The target is a CBS domain-containing protein from Oligoflexus, possibly a single domain of the full protein.

Target sequence: MKISEMMTQETVLMSPETNIRTACEIMRDSDIGFIPVTDGEKILGAVTDRDIATRGIANGMNPDETPVQDVMSRDIVFIYEDQDELEAARLMQVKQIRRLVVLNRDKRLVGILSLCDLSSHARDHALAGEILESMLDHTDRPSTHQL

The starting design is a helical minibinder of 94 residues: GPLTDEEKREIYRQELEAIEASIRRTLRRIRQARNLREIFDLYILASVFQNAAFSKYLEAPEFVDEEQYERVDRLADDAKEIARELYNEKKAQQ

Predicted structure:
Amino acid sequence: MKISEMMTQETVLMSPETNIRTACEIMRDSDIGFIPVTDGEKILGAVTDRDIATRGIANGMNPDETPVQDVMSRDIVFIYEDQDELEAARLMQVKQIRRLVVLNRDKRLVGILSLCDLSSHARDHALAGEILESMLDHTDRPSTHQL
Amino acid sequence: GPLTDEEKREIYRQELEAIEASIRRTLRRIRQARNLREIFDLYILASVFQNAAFSKYLEAPEFVDEEQYERVDRLADDAKEIARELYNEKKAQQ
Repeated sequence: MKISEMMTQETVLMSPETNIRTACEIMRDSDIGFIPVTDGEKILGAVTDRDIATRGIANGMNPDETPVQDVMSRDIVFIYEDQDELEAARLMQVKQIRRLVVLNRDKRLVGILSLCDLSSHARDHALAGEILESMLDHTDRPSTHQL
Repeated sequence: GPLTDEEKREIYRQELEAIEASIRRTLRRIRQARNLREIFDLYILASVFQNAAFSKYLEAPEFVDEEQYERVDRLADDAKEIARELYNEKKAQQ
């Protein structure tokens, strides 16, 4: 199954100059915790509610004056929309992440793929379980990073 | 002490060169691969290096040379395309 067939396509996007108070209001009102940040041409990063709390609020930044670009994560991982679910699953496993930014071949954002999106396609429950177990390998993994 | 802008640019240039070398090595391994599993694993490895370059570019776009990044990114796409073609050829033979 192609990534474009399972991904979340209606993604709330945010400009880098949007302040973190507005970002939090959007997150609350849309019930989301992850928003891609774009300049209209390229993805620049993504901002999470955790980023705002730990980098913004904890550092005493003013929510009305701090742009999301000052707190956003630039360590994001992409996949192309025309790749398939096995490629996405393996990339999540190897990178130890639960979300991929989905781009078209022009590097424009077309969606977000989560581990939940993969697991929602029931025919691959065993694959999703195997990947999750590999991400939670307790013998050699440091901590509950990103969980 | 604190790094100058020129020192930062040199660090990113070296990191992208190392990623490029890793992609070139991955491509050579793809061309020598003997079975479907090996080809698929190398395809994924090329994606990992491609994302490593992408992360460096997003981390510091003002210090990363854009032409260098685009060259590395295209090399990764080329390696992945070759791997996909070889995978499909070997799969059709089975």

The site spans a target helix carrying Leu86, Glu87 and Arg90, strand residues including Phe78 and Tyr80, and neighboring loops. Nothing here comes from a binding experiment; all structures and effects are predicted. Each mutant changes the binder and is compared with the best design so far.

## Mutant 1

Q: Tyr43, in helix 2, hydrogen-bonds to target Gln83 and rests against Glu87, while Val48 grazes target Leu91, Val94 and Lys95. With Tyr43 to Phe and Val48 to Glu, does predicted binding go down?

A: Yes, sharply. Phe43 keeps the Glu87 contact but loses the hydrogen bond, and Glu48 meets target Val94. A charge beside hydrophobic residues may be costly, though neither change is tested alone.

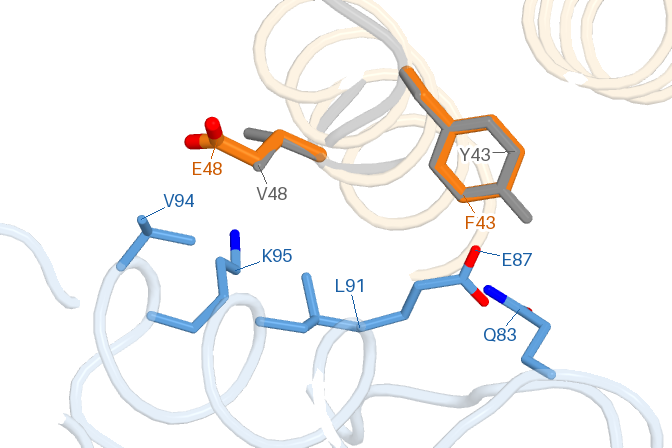
Tyr43 to Phe and Val48 to Glu near target Gln83, Glu87 and Val94, with old side chains gray, new ones orange and target residues blue. In every panel, a dashed line is a polar contact in that particular model; the description keeps to bonds found in a majority of the models.

## Mutant 2

Q: Phe63 sits in a loop without lasting target contact. How does the Phe63 to His mutant compare?

A: It is predicted to bind about equally well. His63 also stays clear of the target, which probably explains the tolerance.

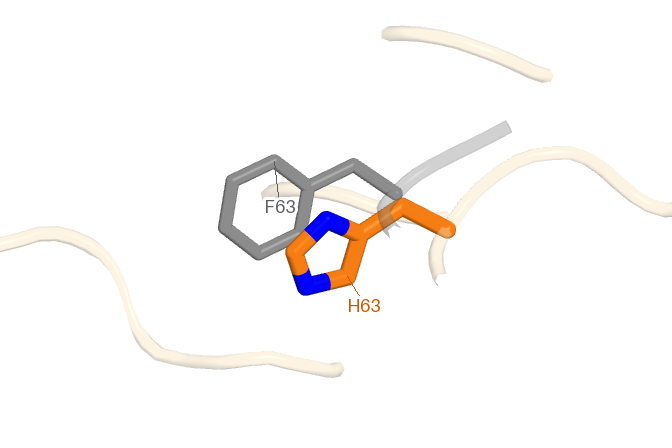
Phe63 to His, with no target residue close enough to draw.

## Mutant 3

Q: Phe40, in helix 2, lies against target Leu86, Glu87 and Arg90; Tyr69, in helix 3, brushes target Lys107. Could Phe40 to Tyr with Tyr69 to Ile weaken the interaction?

A: Yes, weaker binding is predicted. Tyr40 loses Glu87, and Ile69 has no steady partner. Binder Asp77 lets go of target Tyr80, although contacts appear elsewhere. The added hydroxyl may unsettle the fit, but either change could be responsible.

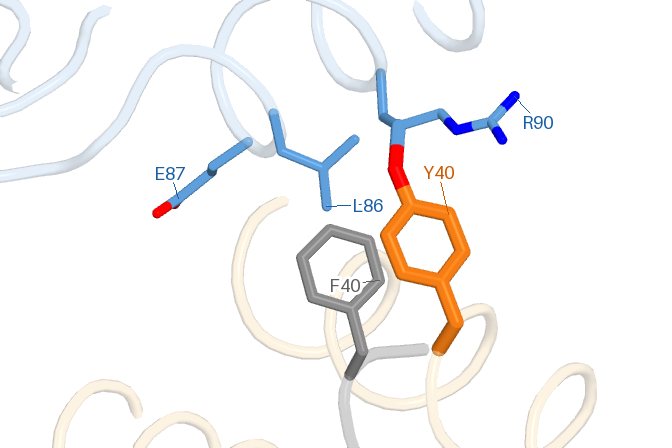
Phe40 to Tyr beside target Leu86, Glu87 and Arg90.

## Mutant 4

Q: Phe40 covers the target helix, and Asp73, in helix 3, forms a salt bridge with target Lys107. Does binding survive Phe40 to Tyr and Asp73 to Gly intact?

A: No, it weakens greatly in the prediction. Tyr40 touches target Arg90 and hydrogen-bonds to the backbone of Leu86 and Glu87, but the salt bridge is gone. Glycine may also loosen helix 3.

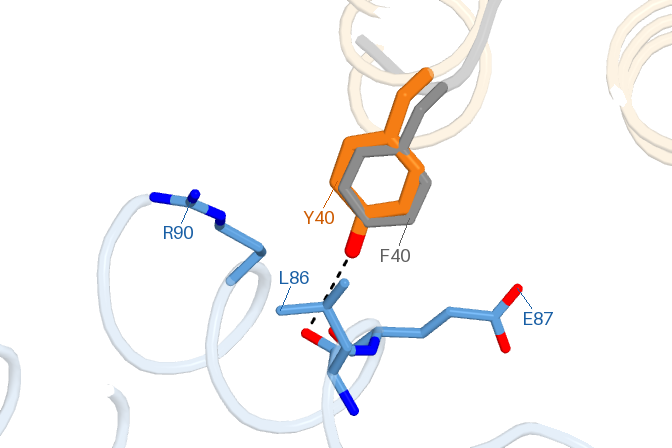
Phe40 to Tyr with target Leu86, Glu87 and Arg90.

## Mutant 5

Q: Glu59, in helix 2, skims target Arg74; Lys80, in helix 3, skims target Tyr80 and Gln83. Would Glu59 to Val with Lys80 to Leu help or hurt?

A: It is predicted to hurt badly, and the binder finds no reliable placement. Such light contacts do not explain so large a loss.

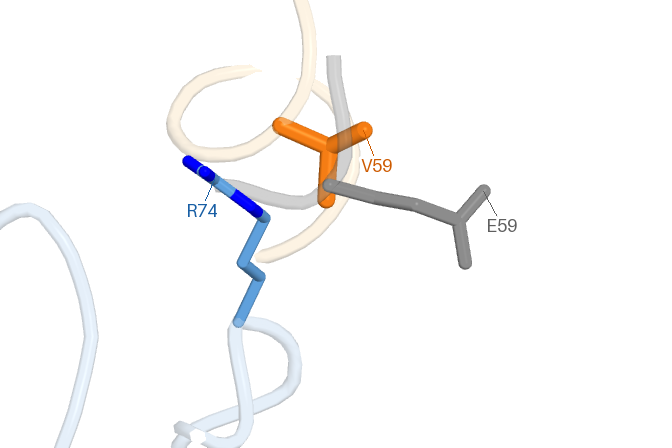
Glu59 to Val near target Arg74.

## Mutant 6

Q: In helix 2, Phe54 nestles against target Ile43, Ile76 and Phe78, while Ser55 grazes target Arg74 and Asp75. After Phe54 to Leu and Ser55 to Gly, does binding fall?

A: Yes, predicted binding falls. The binder sits differently, with Leu54 against target Phe78 and Tyr80 and Gly55 out of contact. Leucine may fill the hydrophobic patch less well than a ring does.

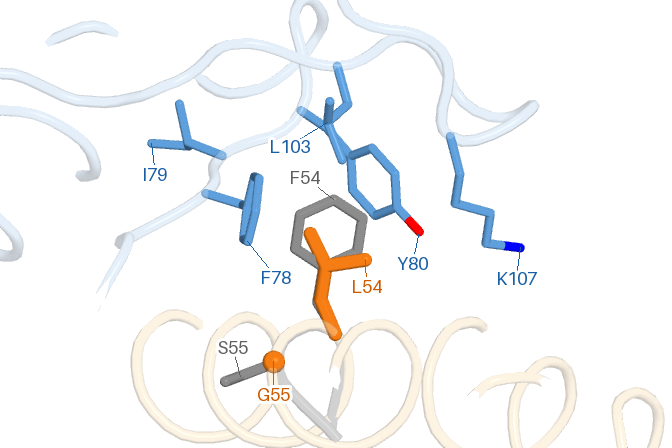
Phe54 to Leu and Ser55 to Gly near target Phe78, Tyr80 and Leu103, with the old binder overlaid on the new pose.

## Mutant 7

Q: Tyr43 contacts target Gln83 and Glu87, whereas Arg84, in helix 3, has no steady partner. How does Tyr43 to Lys with Arg84 to Gln compare?

A: Tighter binding is predicted, and both changes are carried forward. Lys43 lies along target Glu87 and forms a salt bridge with it, while Gln84 remains out of contact. The charge pair is a plausible cause, though not isolated. The Gln83 hydrogen bond seems dispensable, which casts suspicion on Glu48 in mutant 1.

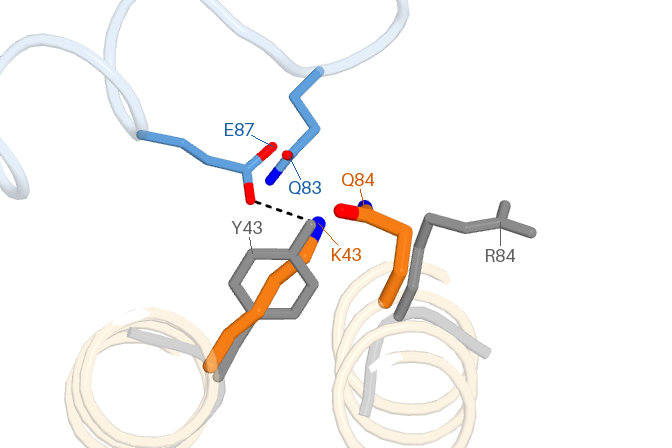
Tyr43 to Lys and Arg84 to Gln, with target Gln83 and Glu87.

## Mutant 8

Q: Phe40 rests on target Leu86, Glu87 and Arg90, and Glu59 lightly meets target Arg74. Could Phe40 to Ser with Glu59 to Lys weaken binding?

A: Yes, a large loss is predicted. Ser40 offers only a hydrogen bond to target Arg90, while Lys59 touches target Arg74 and pairs with Asp75. These polar contacts probably cannot replace the ring's packing, although losing Glu59 may also matter, as it might in mutant 5.

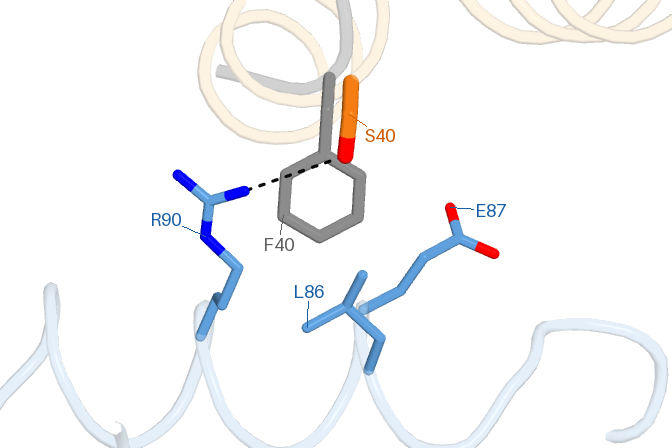
Phe40 to Ser beside target Leu86, Glu87 and Arg90.

## Mutant 9

Q: Gln50, in helix 2, leans on target Phe78. Does binding come through Gln50 to Asn intact?

A: No, predicted binding weakens. Asn50 still touches Phe78, and binder Tyr69 gains a hydrogen bond to target Lys107. The shorter side chain may fit less snugly, but the contacts show no clear cause.

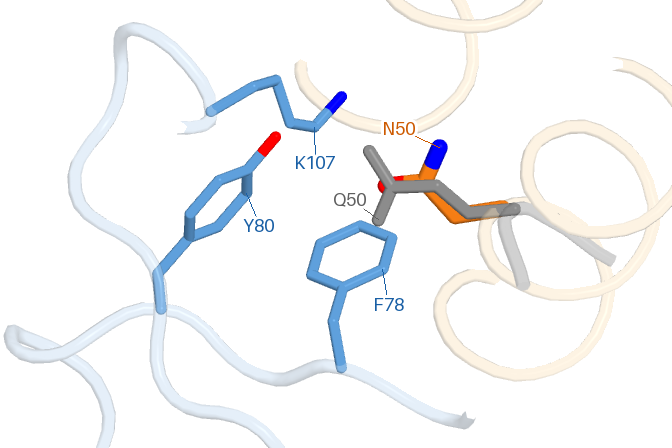
Gln50 to Asn near target Phe78, Tyr80 and Lys107.

## Mutant 10

Q: Leu45, in helix 2, has no lasting target contact. Would Leu45 to Glu help or hurt?

A: It helps in the prediction and joins the best design so far. Glu45 has no steady target partner either, so contacts do not explain the gain. An effect on the binder's own helices or overall charge is possible.

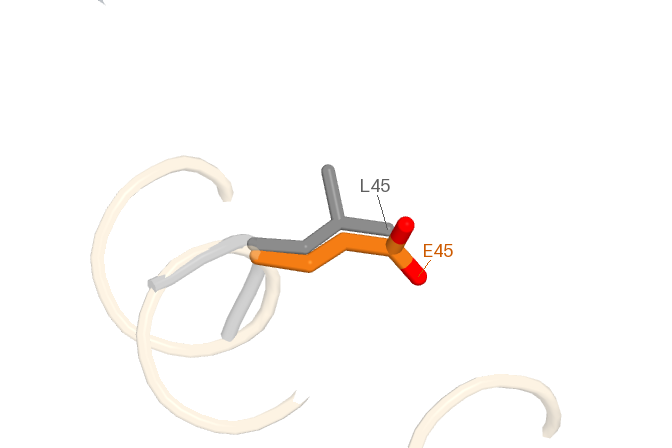
Leu45 to Glu, with no target residue close enough to draw.

## Mutant 11

Q: Gln50 touches target Phe78, and Asp77, in helix 3, both rests on and hydrogen-bonds to target Tyr80. Does binding drop with Gln50 to Asn and Asp77 to Val?

A: Yes, it is predicted to drop. Both positions keep their partners, but valine cannot make the hydrogen bond. Binder Phe40 and Lys43 stop packing against target Glu87, and Lys43 gains a salt bridge to target Asp84. Asn50 alone already does worse, so Val77's share is unclear.

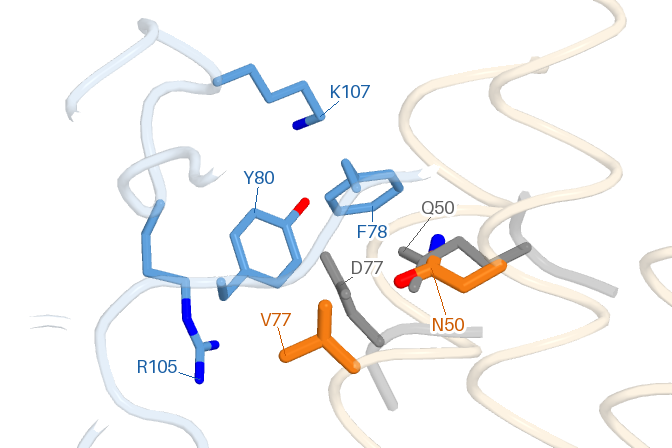
Asp77 to Val and Gln50 to Asn near target Phe78, Tyr80, Arg105 and Lys107.

## Mutant 12

Q: Binder Lys80 brushes target Tyr80 and Gln83. How does Lys80 to Met compare?

A: Predicted binding is about the same. Met80 just reaches target Tyr80, and binder Arg37 comes near the like-charged target Arg90. A charge at this edge position seems unnecessary.

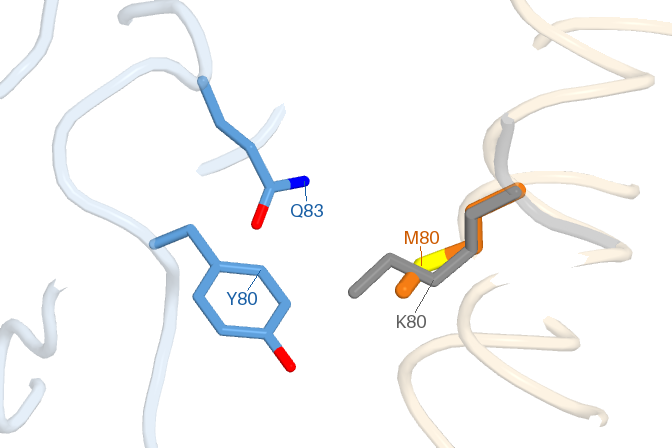
Lys80 to Met near target Tyr80 and Gln83.

## Mutant 13

Q: Ile44, in helix 2, presses on target Glu87 and Arg90, and Asp77 holds target Tyr80. Could Ile44 to Asp with Asp77 to Val weaken the interaction?

A: Yes, severely, according to the prediction. Asp44 forms a salt bridge with target Arg90, Val77 shifts to target Arg105, and binder positions 40, 43 and 44 all stop packing against Glu87. Aspartate may repel that glutamate and lacks isoleucine's hydrophobic bulk, though Val77 could contribute.

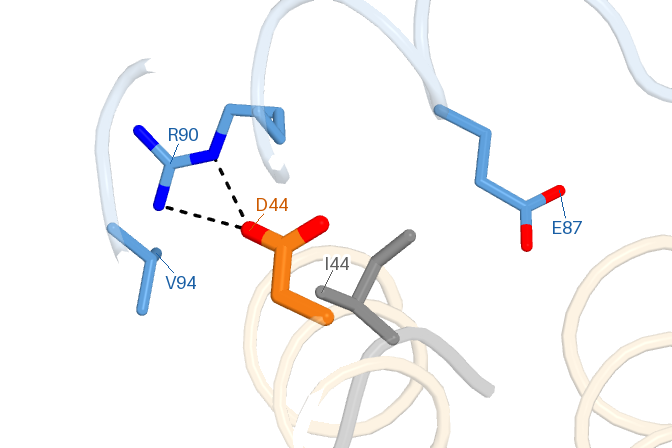
Ile44 to Asp near target Glu87, Arg90 and Val94.

## Mutant 14

Q: Ile11, in helix 1, has no steady target contact, while Gln50 meets target Phe78. Does binding survive Ile11 to Lys with Gln50 to Asn?

A: Yes, it is predicted to stay roughly intact, and neither change is kept. Lys11 makes no contact, and Asn50 only grazes target Phe78 and Tyr80. Asparagine's cost thus seems to depend on context, for reasons the contacts do not reveal.

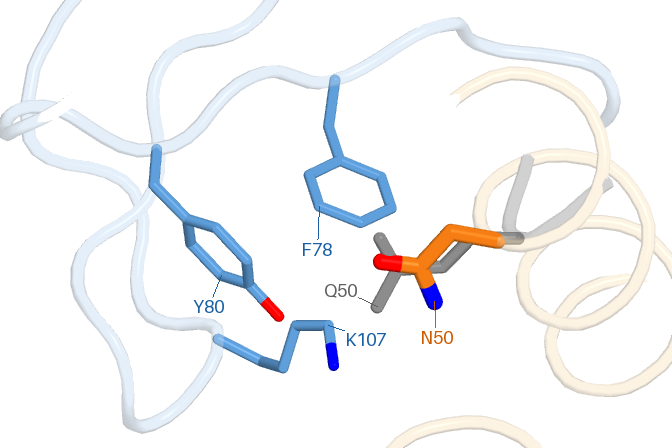
Gln50 to Asn with target Phe78, Tyr80 and Lys107.

## Mutant 15

Q: Lys8, in helix 1, and Asn88, in helix 3, both lack target partners. Would Lys8 to Leu with Asn88 to Asp help or hurt?

A: Neither, really: predicted binding stays level, probably because both new residues remain outside the interface.

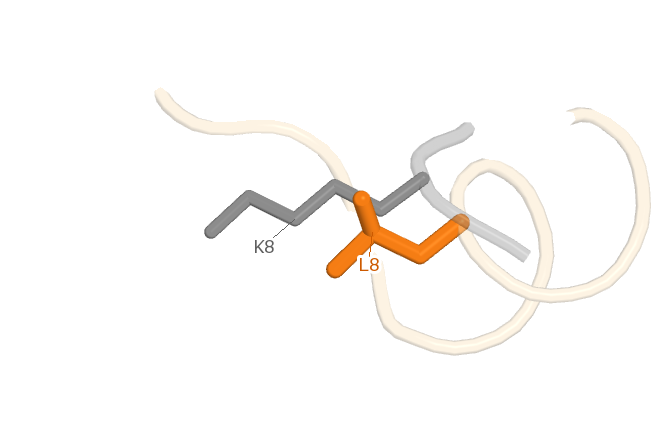
Lys8 to Leu, with no target residue close enough to draw.

## Mutant 16

Q: Phe54 sits against target Ile43, Ile76 and Phe78. Does binding go down after Phe54 to Lys?

A: Yes, predicted binding falls steeply. Lys54 holds no steady contact. This single change suggests that the hydrophobic patch needs a large nonpolar partner and rejects a charge.

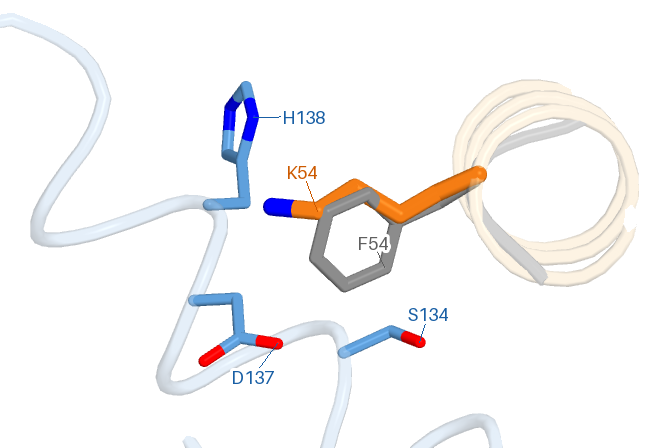
Phe54 to Lys with target Ser134, Asp137 and His138, the old binder overlaid on the new pose.

## Mutant 17

Q: In the best design so far, Ser55 hydrogen-bonds to target Asp75. How does Ser55 to Gly compare?

A: It is predicted to bind about as well, although Gly55 loses the contact. That bond seems to add little, pointing to Leu54 as the likelier problem in mutant 6.

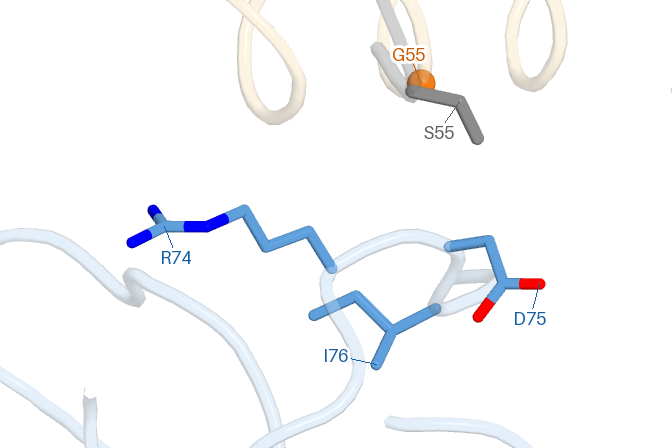
Ser55 to Gly near target Arg74, Asp75 and Ile76.

## What this target wants

The best design overall is mutant 10, carrying Tyr43 to Lys, Leu45 to Glu and Arg84 to Gln. Its interface is modelled with confidence, and it is predicted to bind better than the start.

Final sequence: GPLTDEEKREIYRQELEAIEASIRRTLRRIRQARNLREIFDLKIEASVFQNAAFSKYLEAPEFVDEEQYERVDRLADDAKEIAQELYNEKKAQQ

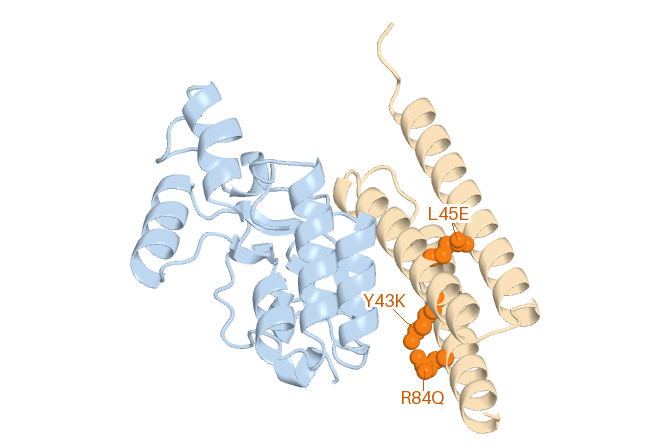
The final complex, with the target pale blue, the binder pale orange and side chains that differ from the start as orange spheres.

The predictions favor two hydrophobic anchors on binder helix 2. Phe54 covers target Ile43, Ile76 and Phe78, the most directly supported preference. Phe40 and Ile44 lie against the target helix around Glu87 and Arg90, though they are only changed alongside other positions.

Around these anchors, the predictions favor Lys43 opposite target Glu87, the longer Gln50 against target Phe78, and acidic side chains at 73 and 77 for target Lys107 and Tyr80. Glu45 is preferred despite making no contact. Binder Asp41, Asn51 and Leu58 also meet the target, at Arg90, Phe78 and Ile76 respectively, but go untested.

The predictions argue against a smaller or charged residue at 54 and, less certainly, against polar replacements at 40 and 44, an acid at 48 or removing Glu59. A new salt bridge or hydrogen bond does not appear to make up for lost hydrophobic packing.